The target was a carrier domain-containing protein from Actinomycetes, and the sequence used may represent a single domain of it.

Target sequence: MDGAKVLSETTPDATAGRDITREVIRSVAAMTRRRPEDITGATRFHQDLDFDSTNVLELLMRLEADLDIEFDPDTFGTSAFETVDSLAAHVRTVFGA

Starting sequence of the 63-residue minibinder: PPREELLKMLRELEKELAPKLKPELKAASGLSEETIRYITFIILLPIFLSIYFIYRKIRKALN

Predicted structure:
Amino acid sequence: MDGAKVLSETTPDATAGRDITREVIRSVAAMTRRRPEDITGATRFHQDLDFDSTNVLELLMRLEADLDIEFDPDTFGTSAFETVDSLAAHVRTVFGA
Amino acid sequence: PPREELLKMLRELEKELAPKLKPELKAASGLSEETIRYITFIILLPIFLSIYFIYRKIRKALN
Repeated sequence: MDGAKVLSETTPDATAGRDITREVIRSVAAMTRRRPEDITGATRFHQDLDFDSTNVLELLMRLEADLDIEFDPDTFGTSAFETVDSLAAHVRTVFGA
Repeated sequence: PPREELLKMLRELEKELAPKLKPELKAASGLSEETIRYITFIILLPIFLSIYFIYRKIRKALN
């Protein structure tokens, strides 16, 4: 009964979920001095952007601050840093979990 | 110290570790430079993530 009403209203964060990919792209663009339109969901952090391990950690710190979240080491693996989409998907699980 | 100071320390650490790892990997494997750079990235990434998570845990415990 209350669950059906809550499910109908659970989408107030749906815009935030779509904005996660944009936030990742914005942070990457700032770090690499590229235009946001040059970065896509398929962009690979290491192979396409030459990210090293420090670059990845800086990106993670930026996202935690900008989105006011904390990544969970138990659910967060290095596979999240393959592409922009991989990272956005893992960030979304923080909001959905 | 703030997250910027931690990041600076980790950048310095990567500058010291990566040049040591790449020759060892090249000598052991004979792989291309591009592949060795990727393997170096994969080795260091979980280490740096672990350091950050421990740092964050300690900061929370002190607050």

The target site spanned helices and loops. It combined hydrophobic residues, including V56, L57, M61, F71 and F81, with polar H46, S53, T54 and T78 and acidic D52, E58, E64 and E70. The binder faced it with two helices.

Each mutant was made from the best design so far, the incumbent, and compared with it. Replaced residues always belong to the binder. All structures and binding effects described here were computed, and none was measured experimentally.

## Mutant 1

E14→N/F41→H/K60→S altered both helices. E14, in helix 1, lay against target D52, S53 and T54. In helix 2, F41 nestled among target H46, F51, D52, S53 and V56, while K60 formed a salt bridge with E70.

Predicted affinity was essentially unchanged, and the starting design stayed. N14 hydrogen-bonded to target D52, H41 bonded to S53 but lost F51 and V56, and S60 made no stable contact. Gains and losses may have cancelled.

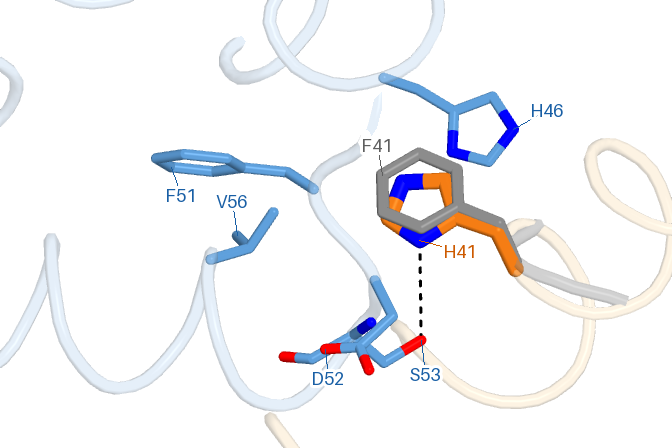
F41→H, with the old side chain gray, the new one orange, and target H46, F51, D52, S53 and V56 blue. Dashes in these pictures mark polar contacts in a single prediction; some don't hold up in repeat predictions, and the text doesn't count them.

## Mutant 2

R3→N/R37→S removed two arginines. R3 had touched target M61 and hydrogen-bonded to its backbone, and R37 had paired with target D50.

The mutant ranked better and became the incumbent. N3 still touched M61, while S37 hydrogen-bonded to target H46. A short polar side chain may suit that histidine, although neither replacement was tested alone.

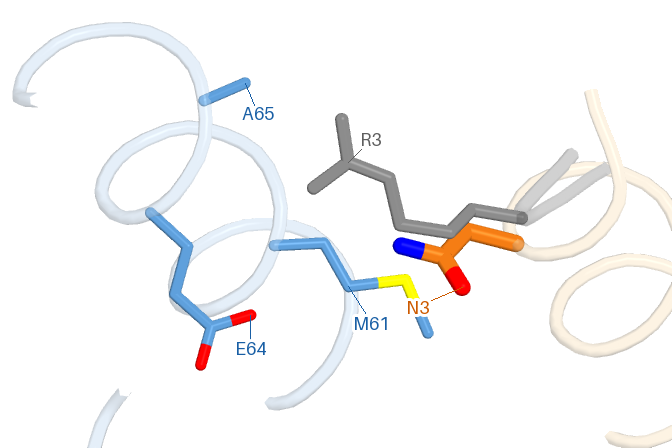
R3→N beside target M61, E64 and A65.

## Mutant 3

F41→R/R56→I replaced the ring beside target F51 and V56, along with a helix 2 arginine that formed a salt bridge with target E64, touched E70 and hydrogen-bonded to the F71 backbone.

Predicted affinity was far lower. The binder could not be placed reliably, so contacts offered no explanation. Burying one charge while removing a paired one was a plausible cause.

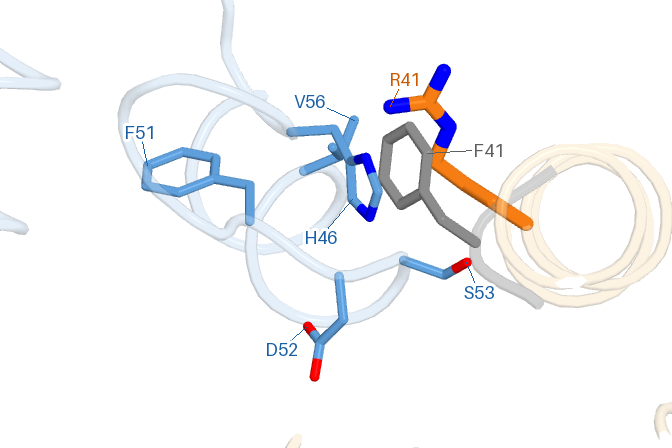
F41→R with target H46, F51, D52, S53 and V56.

## Mutant 4

F41→L changed only the ring that lay among target H46, F51, D52, S53 and V56.

The predicted effect was neutral, and F41 was kept. Leucine retained H46, D52 and S53 but lost F51 and V56, suggesting that the full reach of the ring was dispensable.

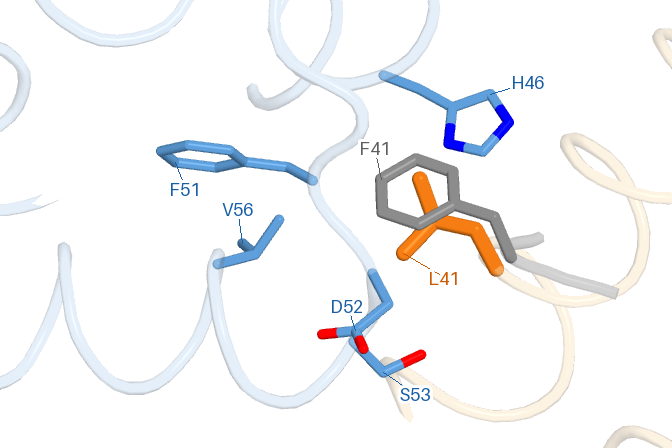
F41→L with target H46, F51, D52, S53 and V56.

## Mutant 5

Y52→N replaced a helix 2 tyrosine that rested on target L57, L60 and M61 and hydrogen-bonded to E64.

This replacement was expected to reduce affinity. N52 reached only L57. Asparagine was probably too short and polar to cover the hydrophobic patch, whereas tyrosine offered both a broad ring and a hydroxyl for the acid at its edge.

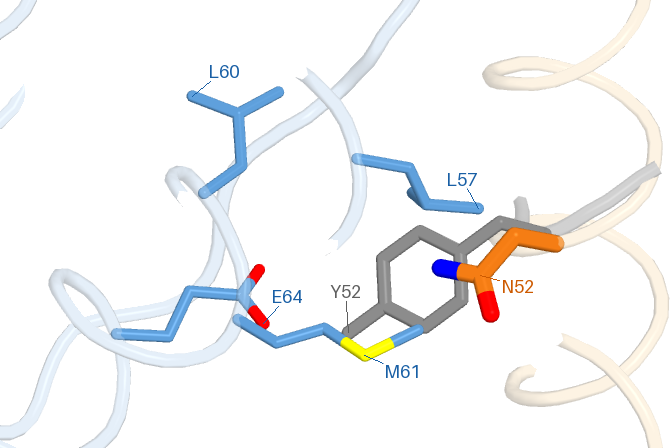
Y52→N facing target L57, L60, M61 and E64.

## Mutant 6

F53→W enlarged a helix 2 ring that contacted target loop residues F71, P73 and F76.

The mutant ranked level with the incumbent and was not adopted. W53 touched only P73, so the extra bulk apparently added no useful packing.

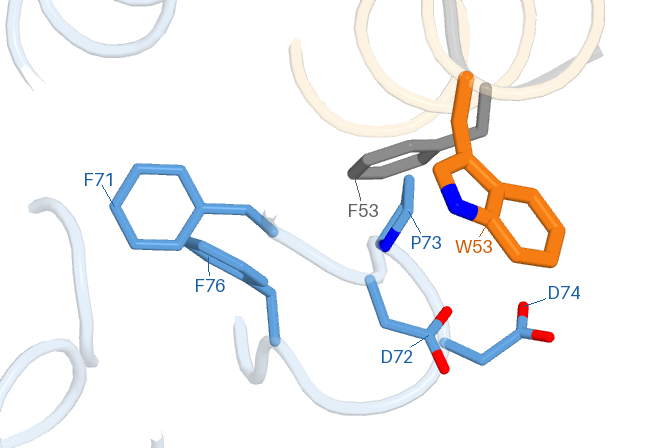
F53→W near target F71, P73 and F76.

## Mutant 7

L7→K/R56→K introduced a lysine into each helix. L7 had contacted target L57, E58 and M61, while R56 had engaged E64, E70 and F71.

Predicted affinity hardly moved, and the incumbent stood. K7 retained E58 and M61, and K56 preserved the E64 salt bridge and the F71 backbone bond. Lysine's hydrocarbon stem and charged tip probably covered much of both original roles.

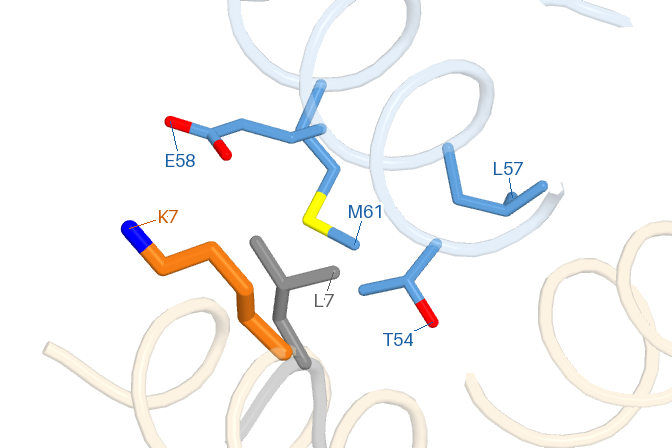
L7→K beside target T54, L57, E58 and M61.

## Mutant 8

F41→Q put an amide in place of the ring whose target neighbours included H46, F51 and V56.

The ranking was about the same, so F41 remained. Q41 hydrogen-bonded to H46 and kept the backbone bond to target S53. Polar bonding may have offset the lost hydrophobic contact.

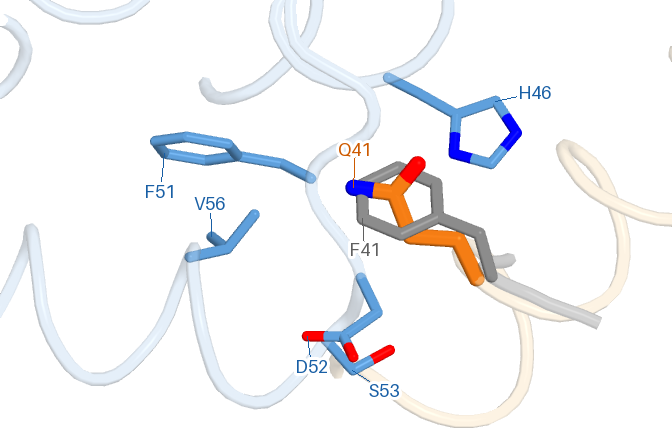
F41→Q with target H46, F51, D52, S53 and V56.

## Mutant 9

E14→P/Y52→I replaced the glutamate beside target D52 and T54 and the tyrosine spanning L57, L60, M61 and E64.

The predicted effect was strongly negative, and no dependable binding arrangement emerged. Proline may have disrupted helix 1, and isoleucine lacked tyrosine's reach and hydroxyl, but their contributions could not be separated.

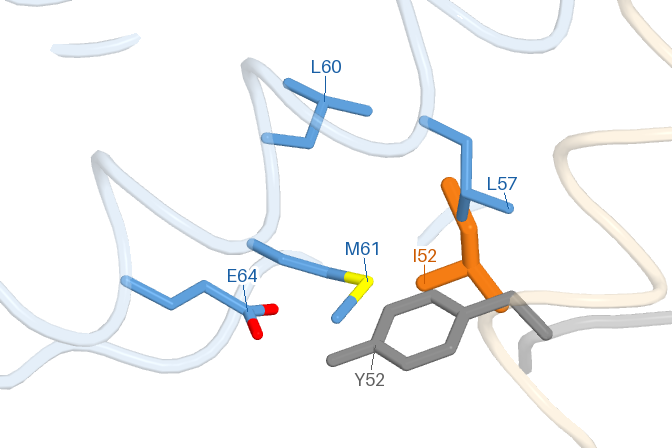
Y52→I facing target L57, L60, M61 and E64.

## Mutant 10

P46→S replaced a proline within helix 2 that lay against target T78.

Predicted affinity was higher, and the replacement was carried forward. S46 only grazed T78, so new contacts did not explain the gain. Restoring the backbone amide hydrogen that proline lacks may have steadied the helix.

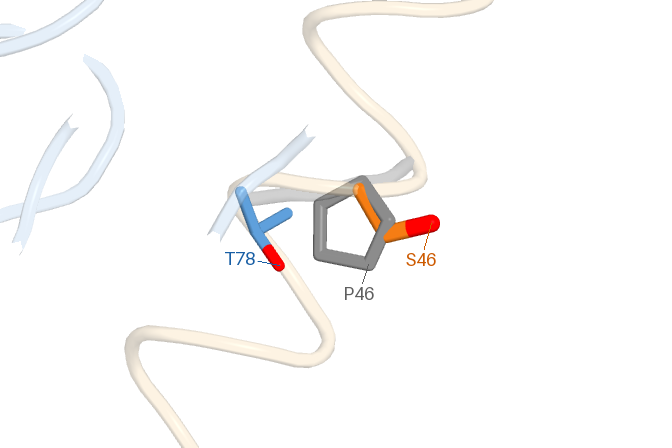
P46→S next to target T78.

## Mutant 11

E14→P/F41→L changed the glutamate touching target D52 and the ring beside H46, F51 and V56.

The mutant ranked far worse, and its position on the target was uncertain. Because F41→L alone had been neutral in an earlier incumbent, suspicion fell on P14 and its likely distortion of helix 1.

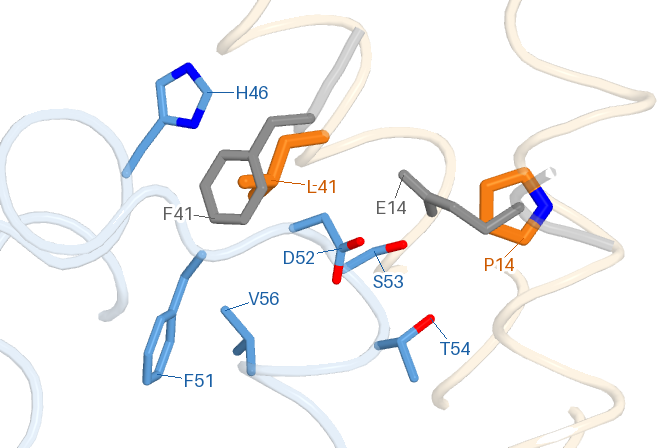
E14→P/F41→L with target H46, F51, D52, S53, T54 and V56.

## Mutant 12

L6→Q/R11→K altered helix 1, where L6 brushed target M61 and R11 contacted T54 and formed a salt bridge with E58.

The pair was expected to reduce affinity greatly. Q6 had no persistent partner, and K11 kept T54 but switched its salt bridge to target D52. Binder F41 and F48 also lost target F51 and T54, respectively. Either the redirected charge or the loss of a hydrophobic leucine could have shifted the helices.

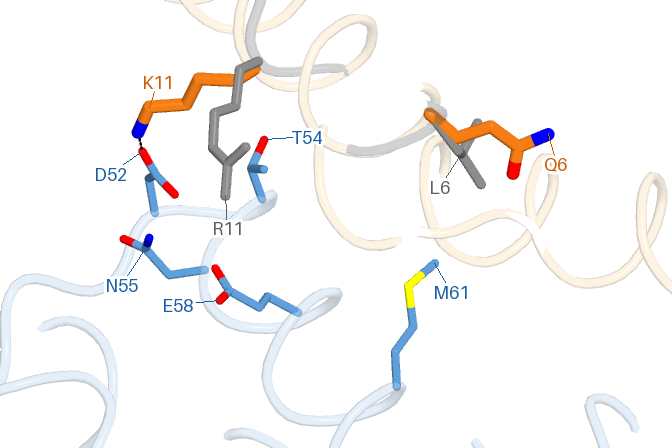
L6→Q/R11→K near target D52, T54, E58 and M61.

## Mutant 13

E12→A/E14→N/I36→V involved only one interface residue, E14, which sat against the similarly charged target D52.

The predicted effect was positive, making this the new incumbent. N14 touched target T54, while A12 and V36 made no stable contact. Relief of charge repulsion was a reasonable explanation, but N14 had also appeared in the neutral first mutant and was never tested alone.

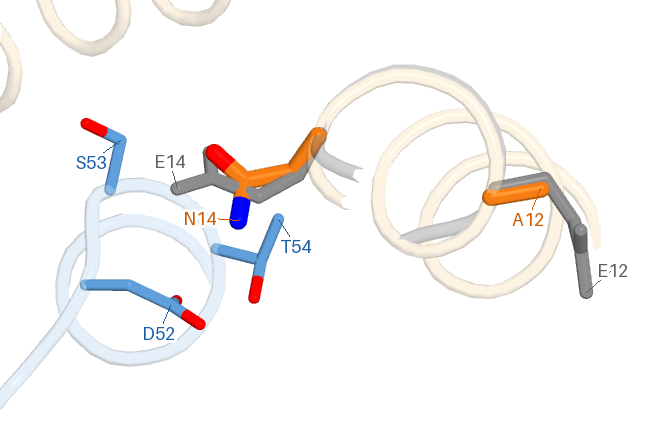
E12→A/E14→N with target D52, S53 and T54.

## Mutant 14

N14→Q/F41→S/Y52→L changed the asparagine on target T54, the ring beside F51 and V56, and the tyrosine over L57, L60, M61 and E64.

Predicted affinity fell sharply. Q14 gained hydrogen bonds to target D52 and S53, but S41 kept only its backbone bond to S53, and L52 touched P73 instead of the original patch. Losing both rings probably outweighed the added bonds.

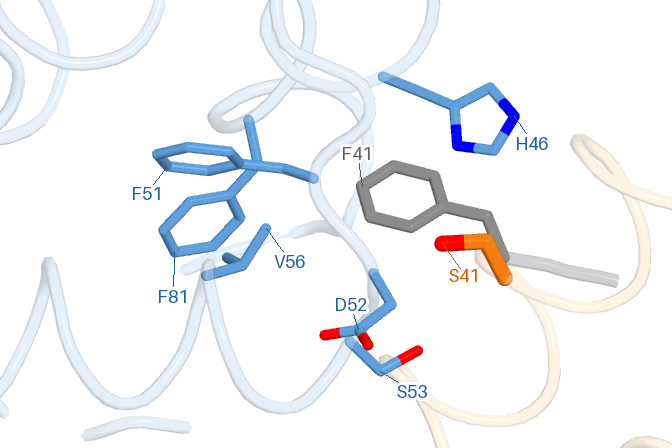
F41→S with target H46, F51, D52, S53, V56 and F81.

## Mutant 15

R56→L exchanged the arginine that engaged target E64, E70 and the F71 backbone for a nonpolar residue.

The mutant ranked worse. L56 made only marginal contact with E64 and F71. Together with the earlier tolerance of lysine, this suggested a preference for a positively charged hydrogen-bond donor here.

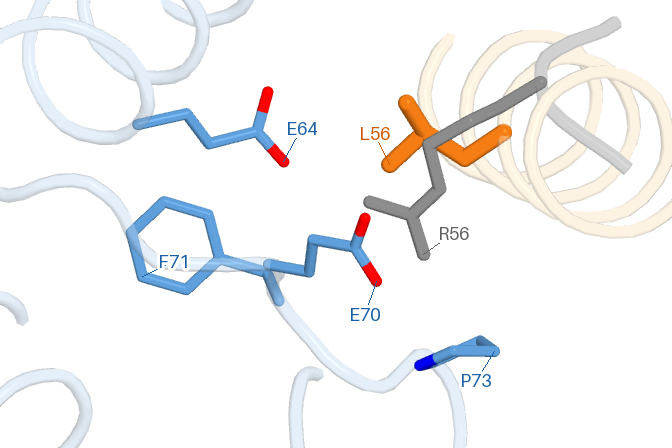
R56→L near target E64, E70, F71 and P73.

## Mutant 16

E16→R/Y55→F changed one residue in each helix, neither in lasting contact with the target.

No appreciable change in affinity was predicted, and the incumbent was retained. The new side chains also stayed off the interface, which probably explained the indifference.

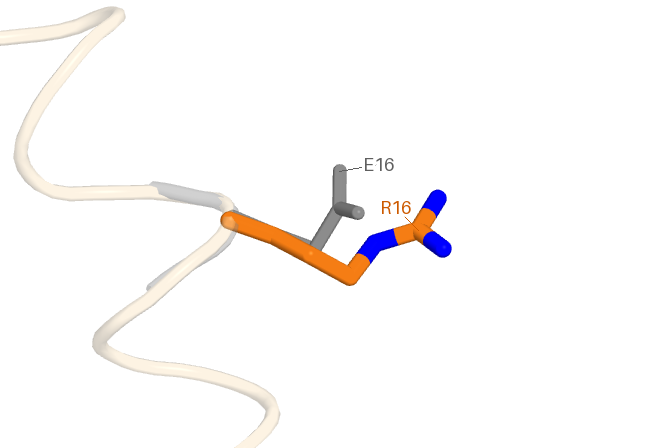
E16→R, with no target residue near enough to be drawn.

## Mutant 17

L6→F/F41→W/K60→E replaced the leucine skimming target M61, the ring beside F51 and V56, and the lysine paired with E70.

Predicted affinity was much lower. F6 contacted M61 and W41 reached target F81, but E60 now faced the like charge of E70. Since serine at position 60 had been tolerated in the first mutant, repulsion seemed likelier than simple loss of the salt bridge. Crowding by the larger rings was also possible.

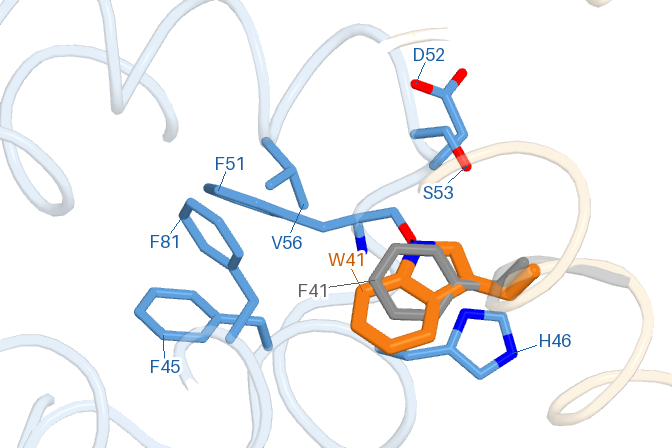
F41→W among target H46, F51, D52, S53, V56 and F81.

## Mutant 18

F41→Y/I42→E/F48→L altered helix 2. F41 lay beside target H46, F51 and V56, while I42 touched T78 and F48 covered S53 and T54.

The predicted effect was negative. Y41 and L48 preserved their predecessors' contacts, and Y41 added a bond to the target F81 backbone. E42, however, lost T78 and approached target E82, making charge repulsion the likeliest cause.

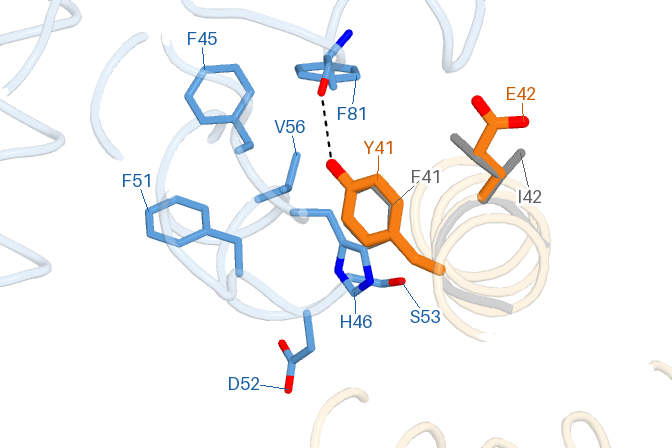
F41→Y/I42→E with target H46, F51, D52, S53, V56 and F81.

## Mutant 19

N3→E/A12→P/S37→T replaced the asparagine on target M61, a helix 1 alanine outside the interface, and the serine bonded to target H46.

The combination ranked worse. E3 still touched M61, P12 had no stable partner, and T37 scarcely reached H46. The lost hydrogen bond, a proline within the helix or added negative charge could each have contributed.

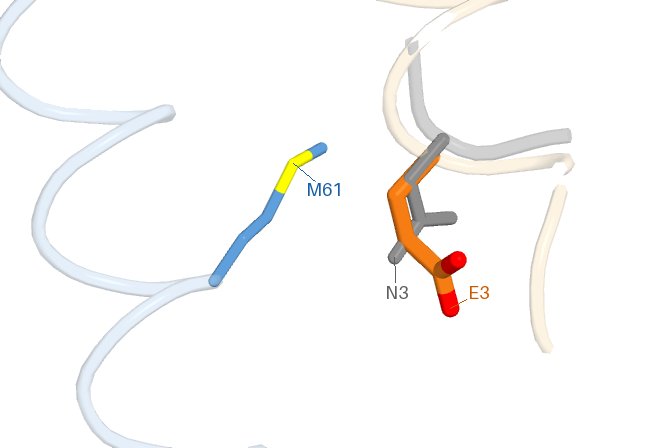
N3→E beside target M61.

## The resulting design

Mutant 13 was the best design overall and ranked far better than the start. It had accumulated R3→N/E12→A/E14→N/I36→V/R37→S/P46→S.

Final sequence: PPNEELLKMLRALNKELAPKLKPELKAASGLSEETVSYITFIILLSIFLSIYFIYRKIRKALN

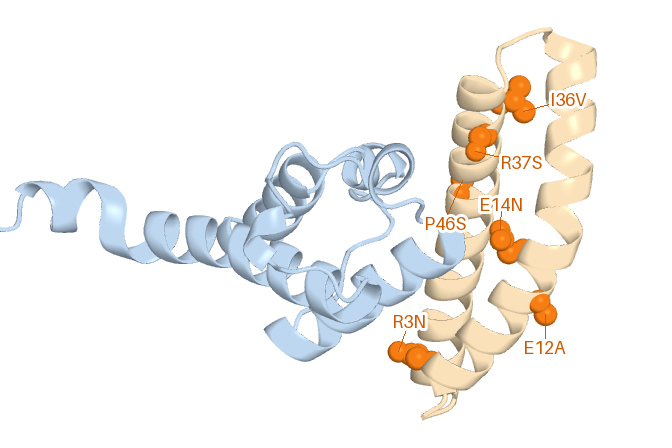
The final complex, with the target pale blue, the binder pale orange, and side chains that differ from the start as orange spheres.

The predictions favored a binder whose helix 2 presented a hydrophobic face, formed by F41, I42, L45, F48, L49, Y52 and F53. Single replacements supported tyrosine at position 52, covering target L57, L60 and M61 while bonding to E64, and a long basic side chain at 56 for target E64 and the F71 backbone. Position 41 accepted leucine or glutamine despite its extensive contacts, and 53 accepted tryptophan, all without gain. L45 and L49 were never varied.

On evidence from combined replacements, the predictions also favored a small hydrogen-bonding residue at 37 for target H46, neutral amides at 3 and 14, and retention of L6 together with R11, the partner of target E58. They argued against proline within either helix, against removing the rings at 41 and 52 together, and against acidic side chains at 14, 42 and 60, where they faced target D52, E82 and E70.